# Recognition of an L,D-transpeptidase domain by a helical minibinder

The target was an L,D-transpeptidase catalytic domain-containing protein from Rhodobacterales, with the sequence: MFQVDPDADQRRNQSSFRAWHWSDFYPSLGKGVILADVTSRALHYWSADESVYLLFPTAVPVSEDLTRRGKTEIVRKAENPPWTPTPSMRERDPSLPQRVEGGVPENPLGVRGLYLSWPAYLIHGTHDTRKIGRKSSNGCYGLYNEHVLKLYEVAEIGTQVAVF

The starting design was an 89-residue minibinder: NPFERLSDAQKLIVLAREVQRFLDRIRARIKRALREGSGEAEALLEEARRAKPEFIRRFRALNKELAALLEDRYEQILMAFEEYIEENQ

Co-folded model of the target and the binder:
């Protein structure tokens, strides 16, 4: 169900959201369910008791066909997560530090991280909102900081996640 | 050879899944080594490090831009393995 937003031109990716339900992927809510829809570039959340539903636009991996899909779960949560560029990133840009502290504007993960059981995959914030609702590099799922703050408050370690 | 008849895009998907399966097996072996105290976890991480150049060479032969993205992902996974080992030794 799509509603017209007065700011629709500024958030045009919202019109591509699809009507998914957690039961399309899981037999029960467990500790809640997140559905990350790579095609529609949208992230859905239902709480364990189904009293909370959230729907956010998300940045998704650049190559949809090469990104990892399947079932996973939240295994760690971090406020102001630090970021470590890879050796290859530093070779391409020698000005990159060995590590970027959490909470600074140049940190690409924004204000919160929700880490998946797949190594090096997470749902995170961003300081660069131009990517929200679009394809990006890395295979991570970026949200507006205000959205990841809401998700972080309700998502639990063990919240079920499906990426599709 | 059935692989050689595939398009470059199809070859990339097959290779990416091969890398995913390999890294998943390494991760499972690392977790087992740490649970059992066998002392093999660092050697398994090094096995994954040594495998990277050949995987990336094969990706680059098919698509240089996507290969750079996959190399970054591979290295991020290696860093995650390293952190996991340090936290669970």
């Amino acid at each position: 169900m799509f509603q017209v937003d007065p700011d629709a031109d500024q958030r045009r990716n919202q019109s591509s959201f699809r009507a998914w339900h957690w039961s399309d992927f899981y037999p029960s809510l467990g500790k809640g369910v997140i559905l990350a829809d790579v095609t529609s570039r949208a992230l859905h959340y239902w709480s364990a008791d189904e009293s909370v539903y959230l729907l956010f636009p998300t940045a998704v991996p650049v190559s949809e066909d090469l990104t990892r899909r399947g079932k996973t779960e939240i295994v760690r949560k971090a406020e102001n997560p630090p970021w470590t560029p890879t050796p290859s990133m530093r070779e391409r840009d020698p000005s990159l530090p060995q590590r970027v502290e959490g909470g600074v504007p140049e940190n690409p993960l924004g204000v919160r991280g929700l880490y998946l059981s797949w190594p090096a995959y997470l749902i995170h914030g961003t300081h660069d909102t131009r990517k929200i609702g679009r394809k990006s590099s890395n295979g991570c799922y970026g949200l507006y900081n205000e959205h990841v703050l809401k998700l972080y408050e309700v998502a639990e370690i063990g919240t079920q996640v499906a990426v599709f | 050879n059935p692989f050689e008849r595939l398009s470059d895009a199809q070859k990339l998907i097959v290779l990416a899944r091969e890398v995913q399966r390999f890294l998943d097996r390494i991760r499972a072996r690392i977790k087992r080594a740490l649970r059992e105290g066998s002392g093999e976890a660092e050697a398994l991480l090094e096995e994954a490090r040594r495998a990277k150049p050949e995987f990336i060479r094969r990706f680059r032969a098919l698509n240089k831009e996507l290969a750079a993205l996959l190399e970054d992902r591979y290295e991020q996974i290696l860093m995650a393995f390293e952190e996991y080992i340090e936290e669970n030794q």

The site on the target comprised a stretch from V62 to R69, a segment from T84 to R92, a loop leading from S117 through P119 into the strand residue Y121, and a loop around N138. The binder met it with helices 1 and 3. Structures and outcomes alike were computed rather than measured, so all statements about binding are predictions. Each candidate was compared with the parent sequence, the best design up to that point.

## 1. E75->I

Upon E75->I, the complex was predicted to form less readily. The binder's E75, on helix 3, had hydrogen-bonded to the target's T86 and S88, including the S88 backbone, and rested against T86, P87 and S88. Isoleucine kept only the packing on T86. The binder's D72 picked up hydrogen bonds to T86 and S88, apparently without making up the loss.

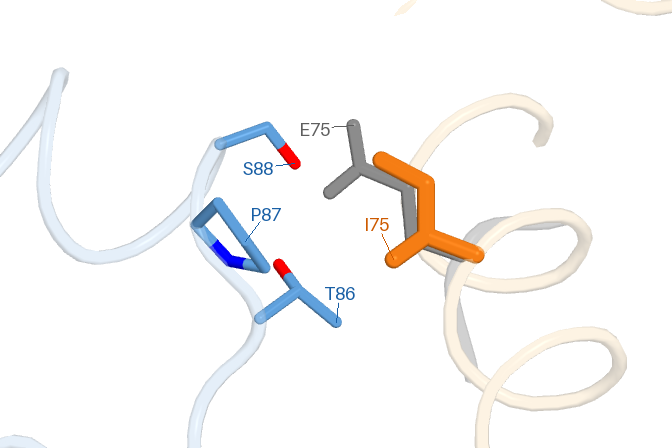
E75->I beside the target's T86, P87 and S88, with the old side chain gray, the new one orange and target residues blue. In every panel, a dashed line is a polar contact in that particular model; the discussion ignores those that don't recur across predictions.

## 2. E75->S

Given E75->S, the binder was expected to bind far worse. Serine also retained only a contact with the target's T86, to which the binder's D72 gained a hydrogen bond. Although polar, serine was probably too short to stand in for glutamate.

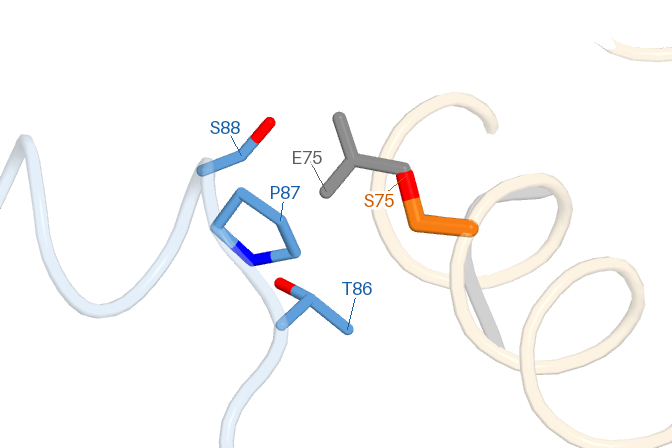
E75->S with the target's T86, P87 and S88.

## 3. I77->M

With I77->M, predicted recognition deteriorated. The binder's I77, on helix 3, had lain against the target's P119, whereas methionine only grazed P119 and A120. A branched, less flexible side chain may have suited the proline ring better.

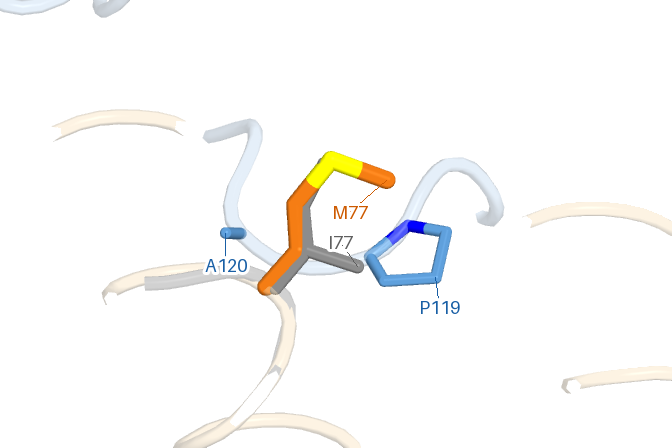
I77->M with the target's P119 and A120.

## 4. Q10->E/Q76->M

The model indicated that Q10->E/Q76->M strengthened the interface, and this candidate became the parent sequence. Binder position 10, on helix 1, made no lasting target contact in either form. On helix 3, M76 leaned on the target's T86 as glutamine had, perhaps offering its methyl group a less polar neighbor. The binder's R73 exchanged a hydrogen bond to the target's A120 backbone for bonds to Y121 and the L66 backbone. Neither substitution was tested alone, so neither could be credited.

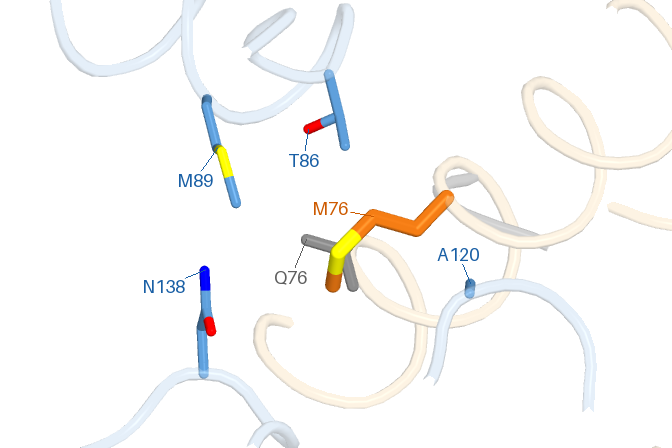
Q76->M with the target's T86, M89, A120 and N138.

## 5. E71->D/E83->Q

Upon E71->D/E83->Q, the modelled complex formed far less readily. The binder's E71, on helix 3, had hydrogen-bonded to and packed against the target's S88, which the shorter aspartate hardly reached, though the binder's D72 gained a bond there. Further along the helix, position 83 only brushed the target's R76 in both forms. Removing a negative charge near that arginine may have added to the penalty, but the two effects could not be separated.

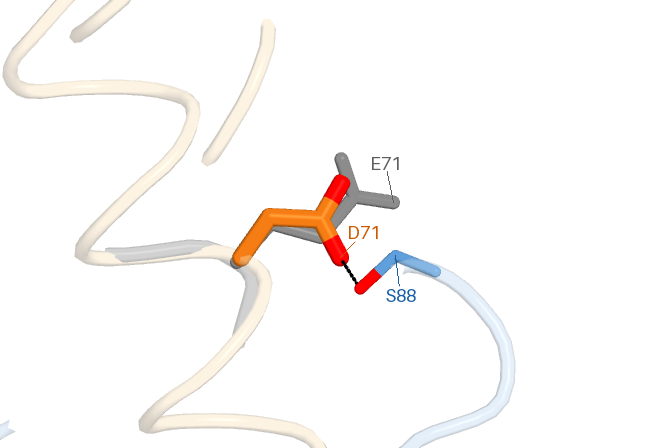
E71->D with the target's S88.

## 6. E83->Y

With E83->Y, the binder was predicted to bind far worse, and no reliable bound arrangement emerged. The binder's E83 had made only glancing contact with the target's R76, too little to explain the result. Both replacements tried here removed the charge, so a longer-range attraction was a possible factor.

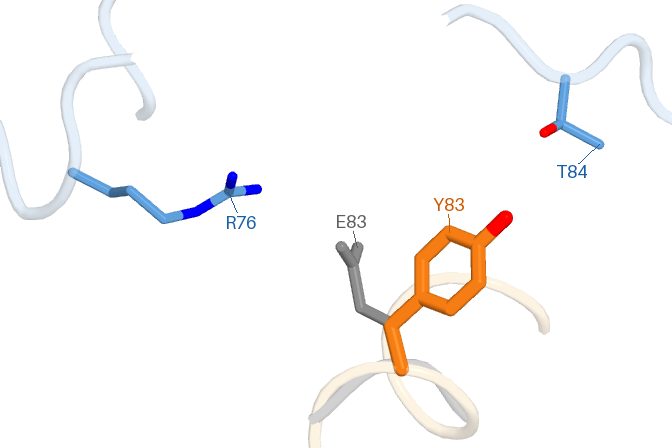
E83->Y, laid onto the parent's pose, with the target's R76 and T84.

## 7. I13->D/E71->D

When I13->D/E71->D was made, computed recognition deteriorated. The binder's I13, on helix 1, had rested on the target's D65; aspartate lost that contact and may have been repelled by the like charge. The binder's D71 again fell short of the target's S88, and E75 lost its hydrogen bond to the target's T86. Either substitution could have been responsible.

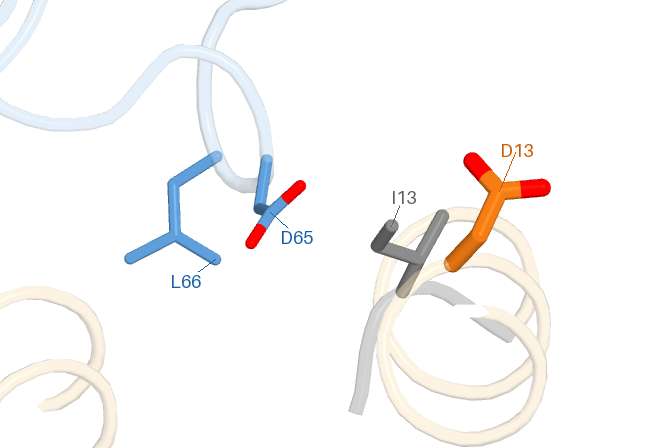
I13->D with the target's D65 and L66.

## 8. E75->K

According to the model, E75->K greatly weakened the interface, leaving the binder without a dependable placement. The target's S88 lies near the start of a helix, where exposed backbone NH groups generally welcome a carboxylate. Lysine, positively charged and unable to accept hydrogen bonds through its side chain, was presumably ill suited there.

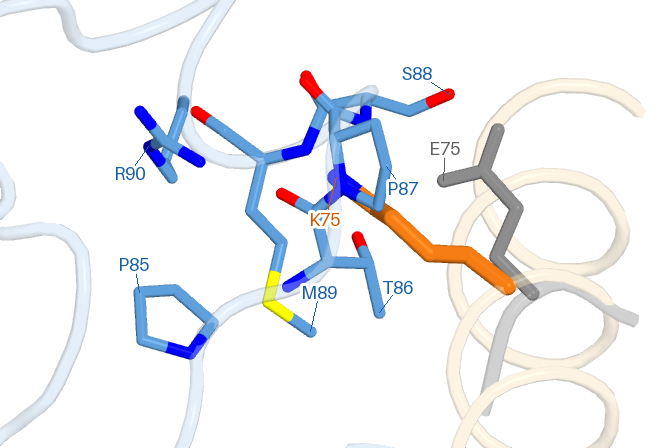
E75->K, laid onto the parent's pose, with the target's P85 through R90.

## 9. E75->M

Upon E75->M, the complex was expected to form less readily. Methionine packed against the target's T86 and P87 but made none of glutamate's hydrogen bonds, and the binder's D72 replaced E71 in bonding to the target's S88. The replacements at position 75 together suggested that nonpolar bulk recovered part of the fit, while the full interaction needed a carboxylate with sufficient reach.

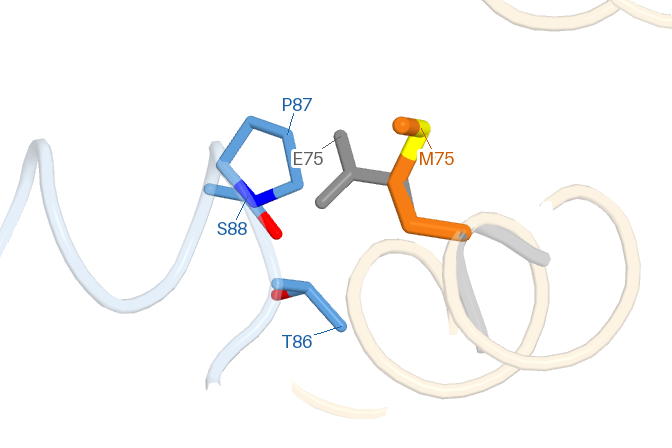
E75->M with the target's T86, P87 and S88.

## 10. R27->K

Given R27->K, the binder was predicted to bind about as well, and the parent sequence was retained. Like arginine, lysine reached from helix 1 to hydrogen-bond with the target's S117 backbone and lie against P119. The guanidinium group thus seemed dispensable.

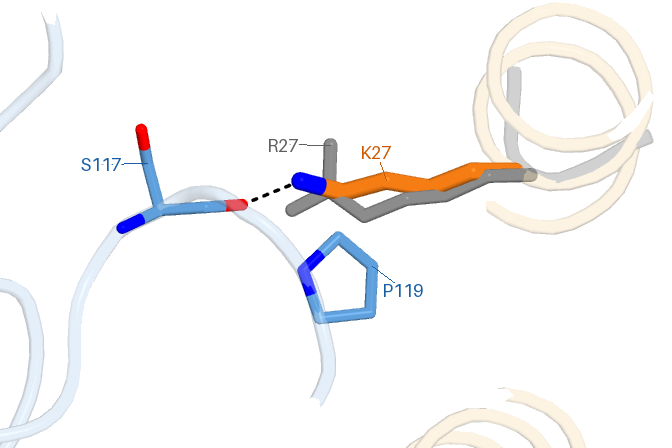
R27->K with the target's S117 and P119.

## 11. A68->R/I77->F

With A68->R/I77->F, modelled recognition deteriorated. On binder helix 3, A68 had scarcely met the target's R92; arginine packed against it but brought two positive charges together. F77 spread across the target's P119, A120 and Y121, while the binder's A80 lost contact with P119. Repulsion, crowding or both may have outweighed the added surface.

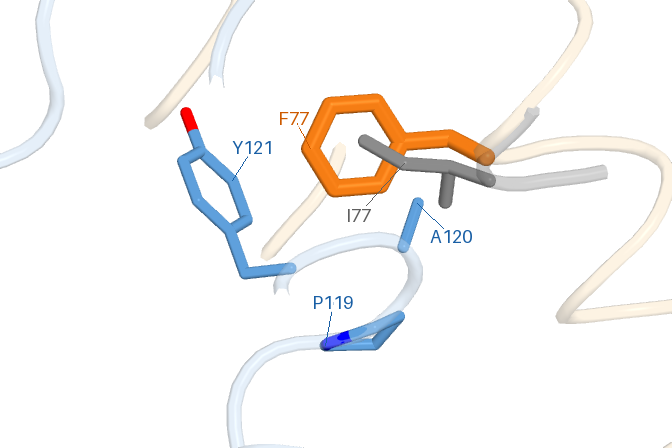
I77->F with the target's P119, A120 and Y121.

## 12. V19->Y

The model indicated that V19->Y strengthened the interface, and the substitution was carried forward. Neither residue at this helix 1 position contacted the target consistently. Elsewhere, the binder's I13 and A16 gained contacts with the target's E64 and D65, respectively, and its L69 moved from the target's V62 to L66. The binder's own L66 and R73 lost their contacts with that target leucine. Any benefit was probably indirect, perhaps through a shift in how the helices sat.

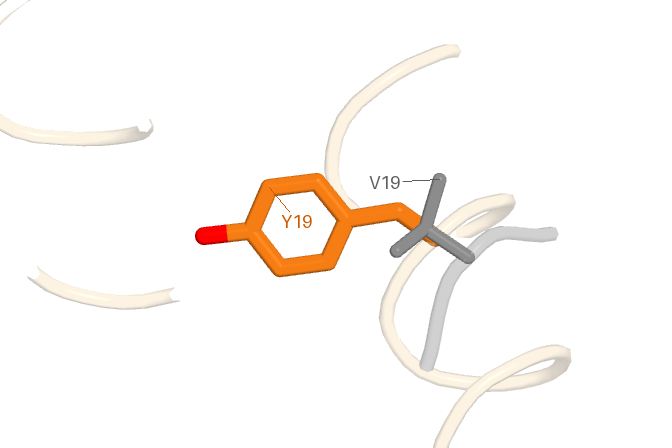
V19->Y, with no target residue close enough to be drawn.

## 13. L66->R

Upon L66->R, the complex was predicted to form more readily, and this candidate became the parent sequence. The binder's leucine, on helix 3, had by now only skimmed the target's V62, S63 and D65. Arginine formed a salt bridge with the target's D65, hydrogen-bonded to S63 and packed along S63, D65 and L66. A long cationic side chain evidently suited this acidic patch, even though the binder's R17 now lay near the target's like-charged R69.

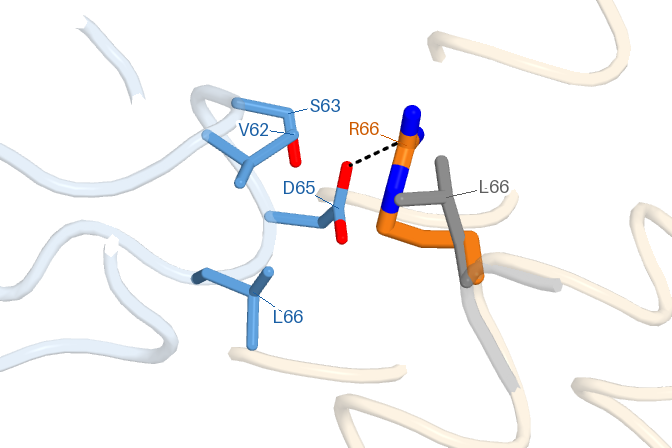
L66->R with the target's V62, S63, D65 and L66.

## 14. I13->T

With I13->T, the binder was expected to bind much as before, and the parent sequence stood. Isoleucine had packed against the target's E64 and D65. Threonine kept the E64 contact and hydrogen-bonded to the D65 backbone, plausibly an even trade of packing for a polar interaction.

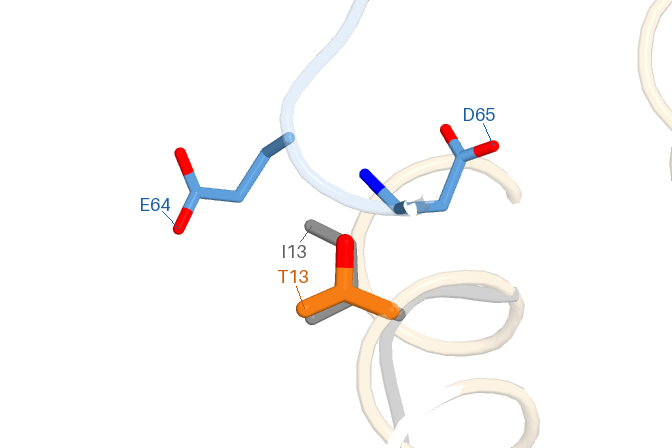
I13->T with the target's E64 and D65.

## 15. Y19->R/R66->K

When Y19->R/R66->K was made, predicted recognition continued essentially unaltered, and the pair was not adopted. Binder position 19 still had no stable target contact. K66 preserved the salt bridge to the target's D65 while giving up arginine's packing and its hydrogen bond to S63. Positive charge therefore seemed the main requirement at 66, although the two substitutions could have offset each other.

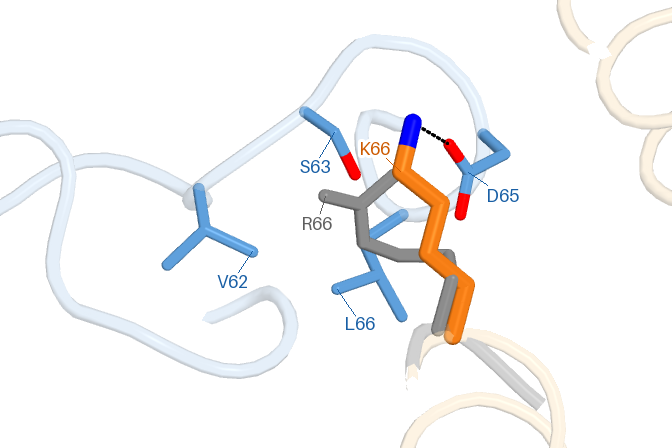
R66->K with the target's V62, S63, D65 and L66.

## 16. R27->F

In the model, R27->F left the interface about as strong, and the parent sequence was kept. Phenylalanine lost the hydrogen bond to the target's S117 backbone but still covered P119. Arginine, lysine and phenylalanine all shared that packing, which suggested that it mattered more than charge.

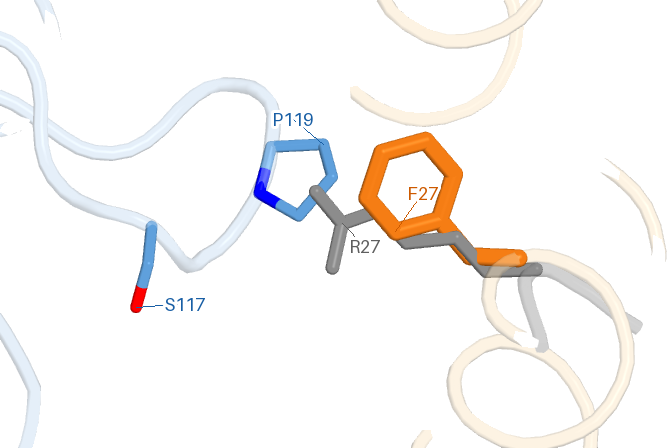
R27->F with the target's S117 and P119.

## 17. R66->V/F81->K

Upon R66->V/F81->K, the computed complex formed far less readily, with no trustworthy binding geometry. Valine could not supply the binder's salt bridge to the target's D65, and lysine replaced the helix 3 aromatic ring that had rested on the target's P119. Two separate footholds were altered at once, so their shares in the loss remained unknown.

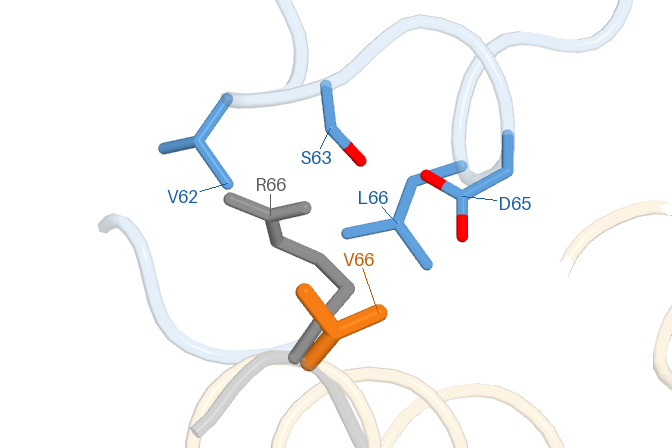
R66->V with the target's V62, S63, D65 and L66.

## 18. E71->K/I77->T

Given E71->K/I77->T, the binder was predicted to bind worse. K71 lay against the target's S88 as glutamate had, but reversed the charge near the segment bearing the target's R92. The binder's I77 by now only grazed the target's P119, A120 and Y121, and threonine grazed P119 and A120. The binder's R73 also lost a hydrogen bond to the target's N138. The contacts did not single out either substitution.

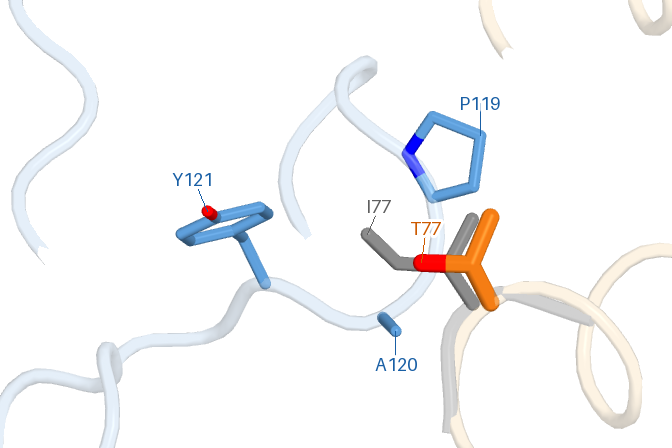
I77->T with the target's P119, A120 and Y121.

## What the target favored

The best design, from candidate 13, carried Q10->E/V19->Y/L66->R/Q76->M. It was predicted to bind far better than the starting design, with a confidently modelled interface.

Its sequence was: NPFERLSDAEKLIVLAREYQRFLDRIRARIKRALREGSGEAEALLEEARRAKPEFIRRFRALNKERAALLEDRYEMILMAFEEYIEENQ

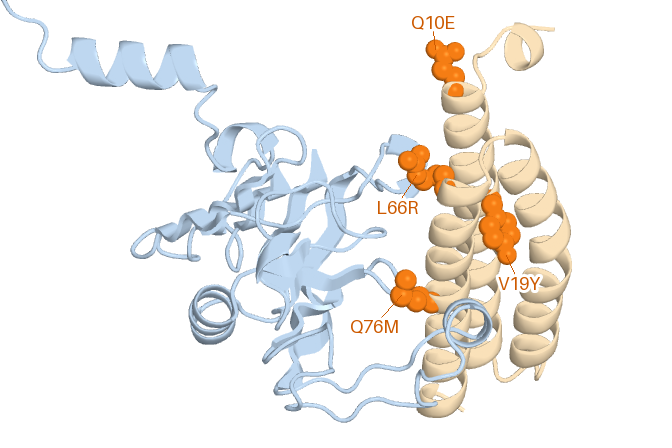
The final complex, with the target pale blue, the binder pale orange and the side chains that differ from the start as orange spheres.

The predictions favored glutamate at binder position 75, hydrogen-bonding to the target's T86 and S88, and a long positive side chain at 66, paired with the target's D65. Around the target's P119 they favored nonpolar contact: binder position 27 accepted arginine, lysine or phenylalanine, no candidate improved on I77, and A80 and F81 completed the patch. Binder position 13 accepted isoleucine or threonine. E10 and M76 were favored as a pair, and Y19 helped without steadily touching the target.

The final model also held salt bridges from the binder's R17, D24 and D72 to the target's E64, R68 and R92, respectively, and hydrogen bonds from the binder's R73 to the target's A120 and N138. These positions were never varied.

The predictions argued most clearly against replacing the binder's E75, E83 or I77. On the weaker evidence of paired substitutions, they also disfavored shortening or reversing the charge of E71, placing an acid at 13 or arginine at 68, and giving up R66 and F81 together.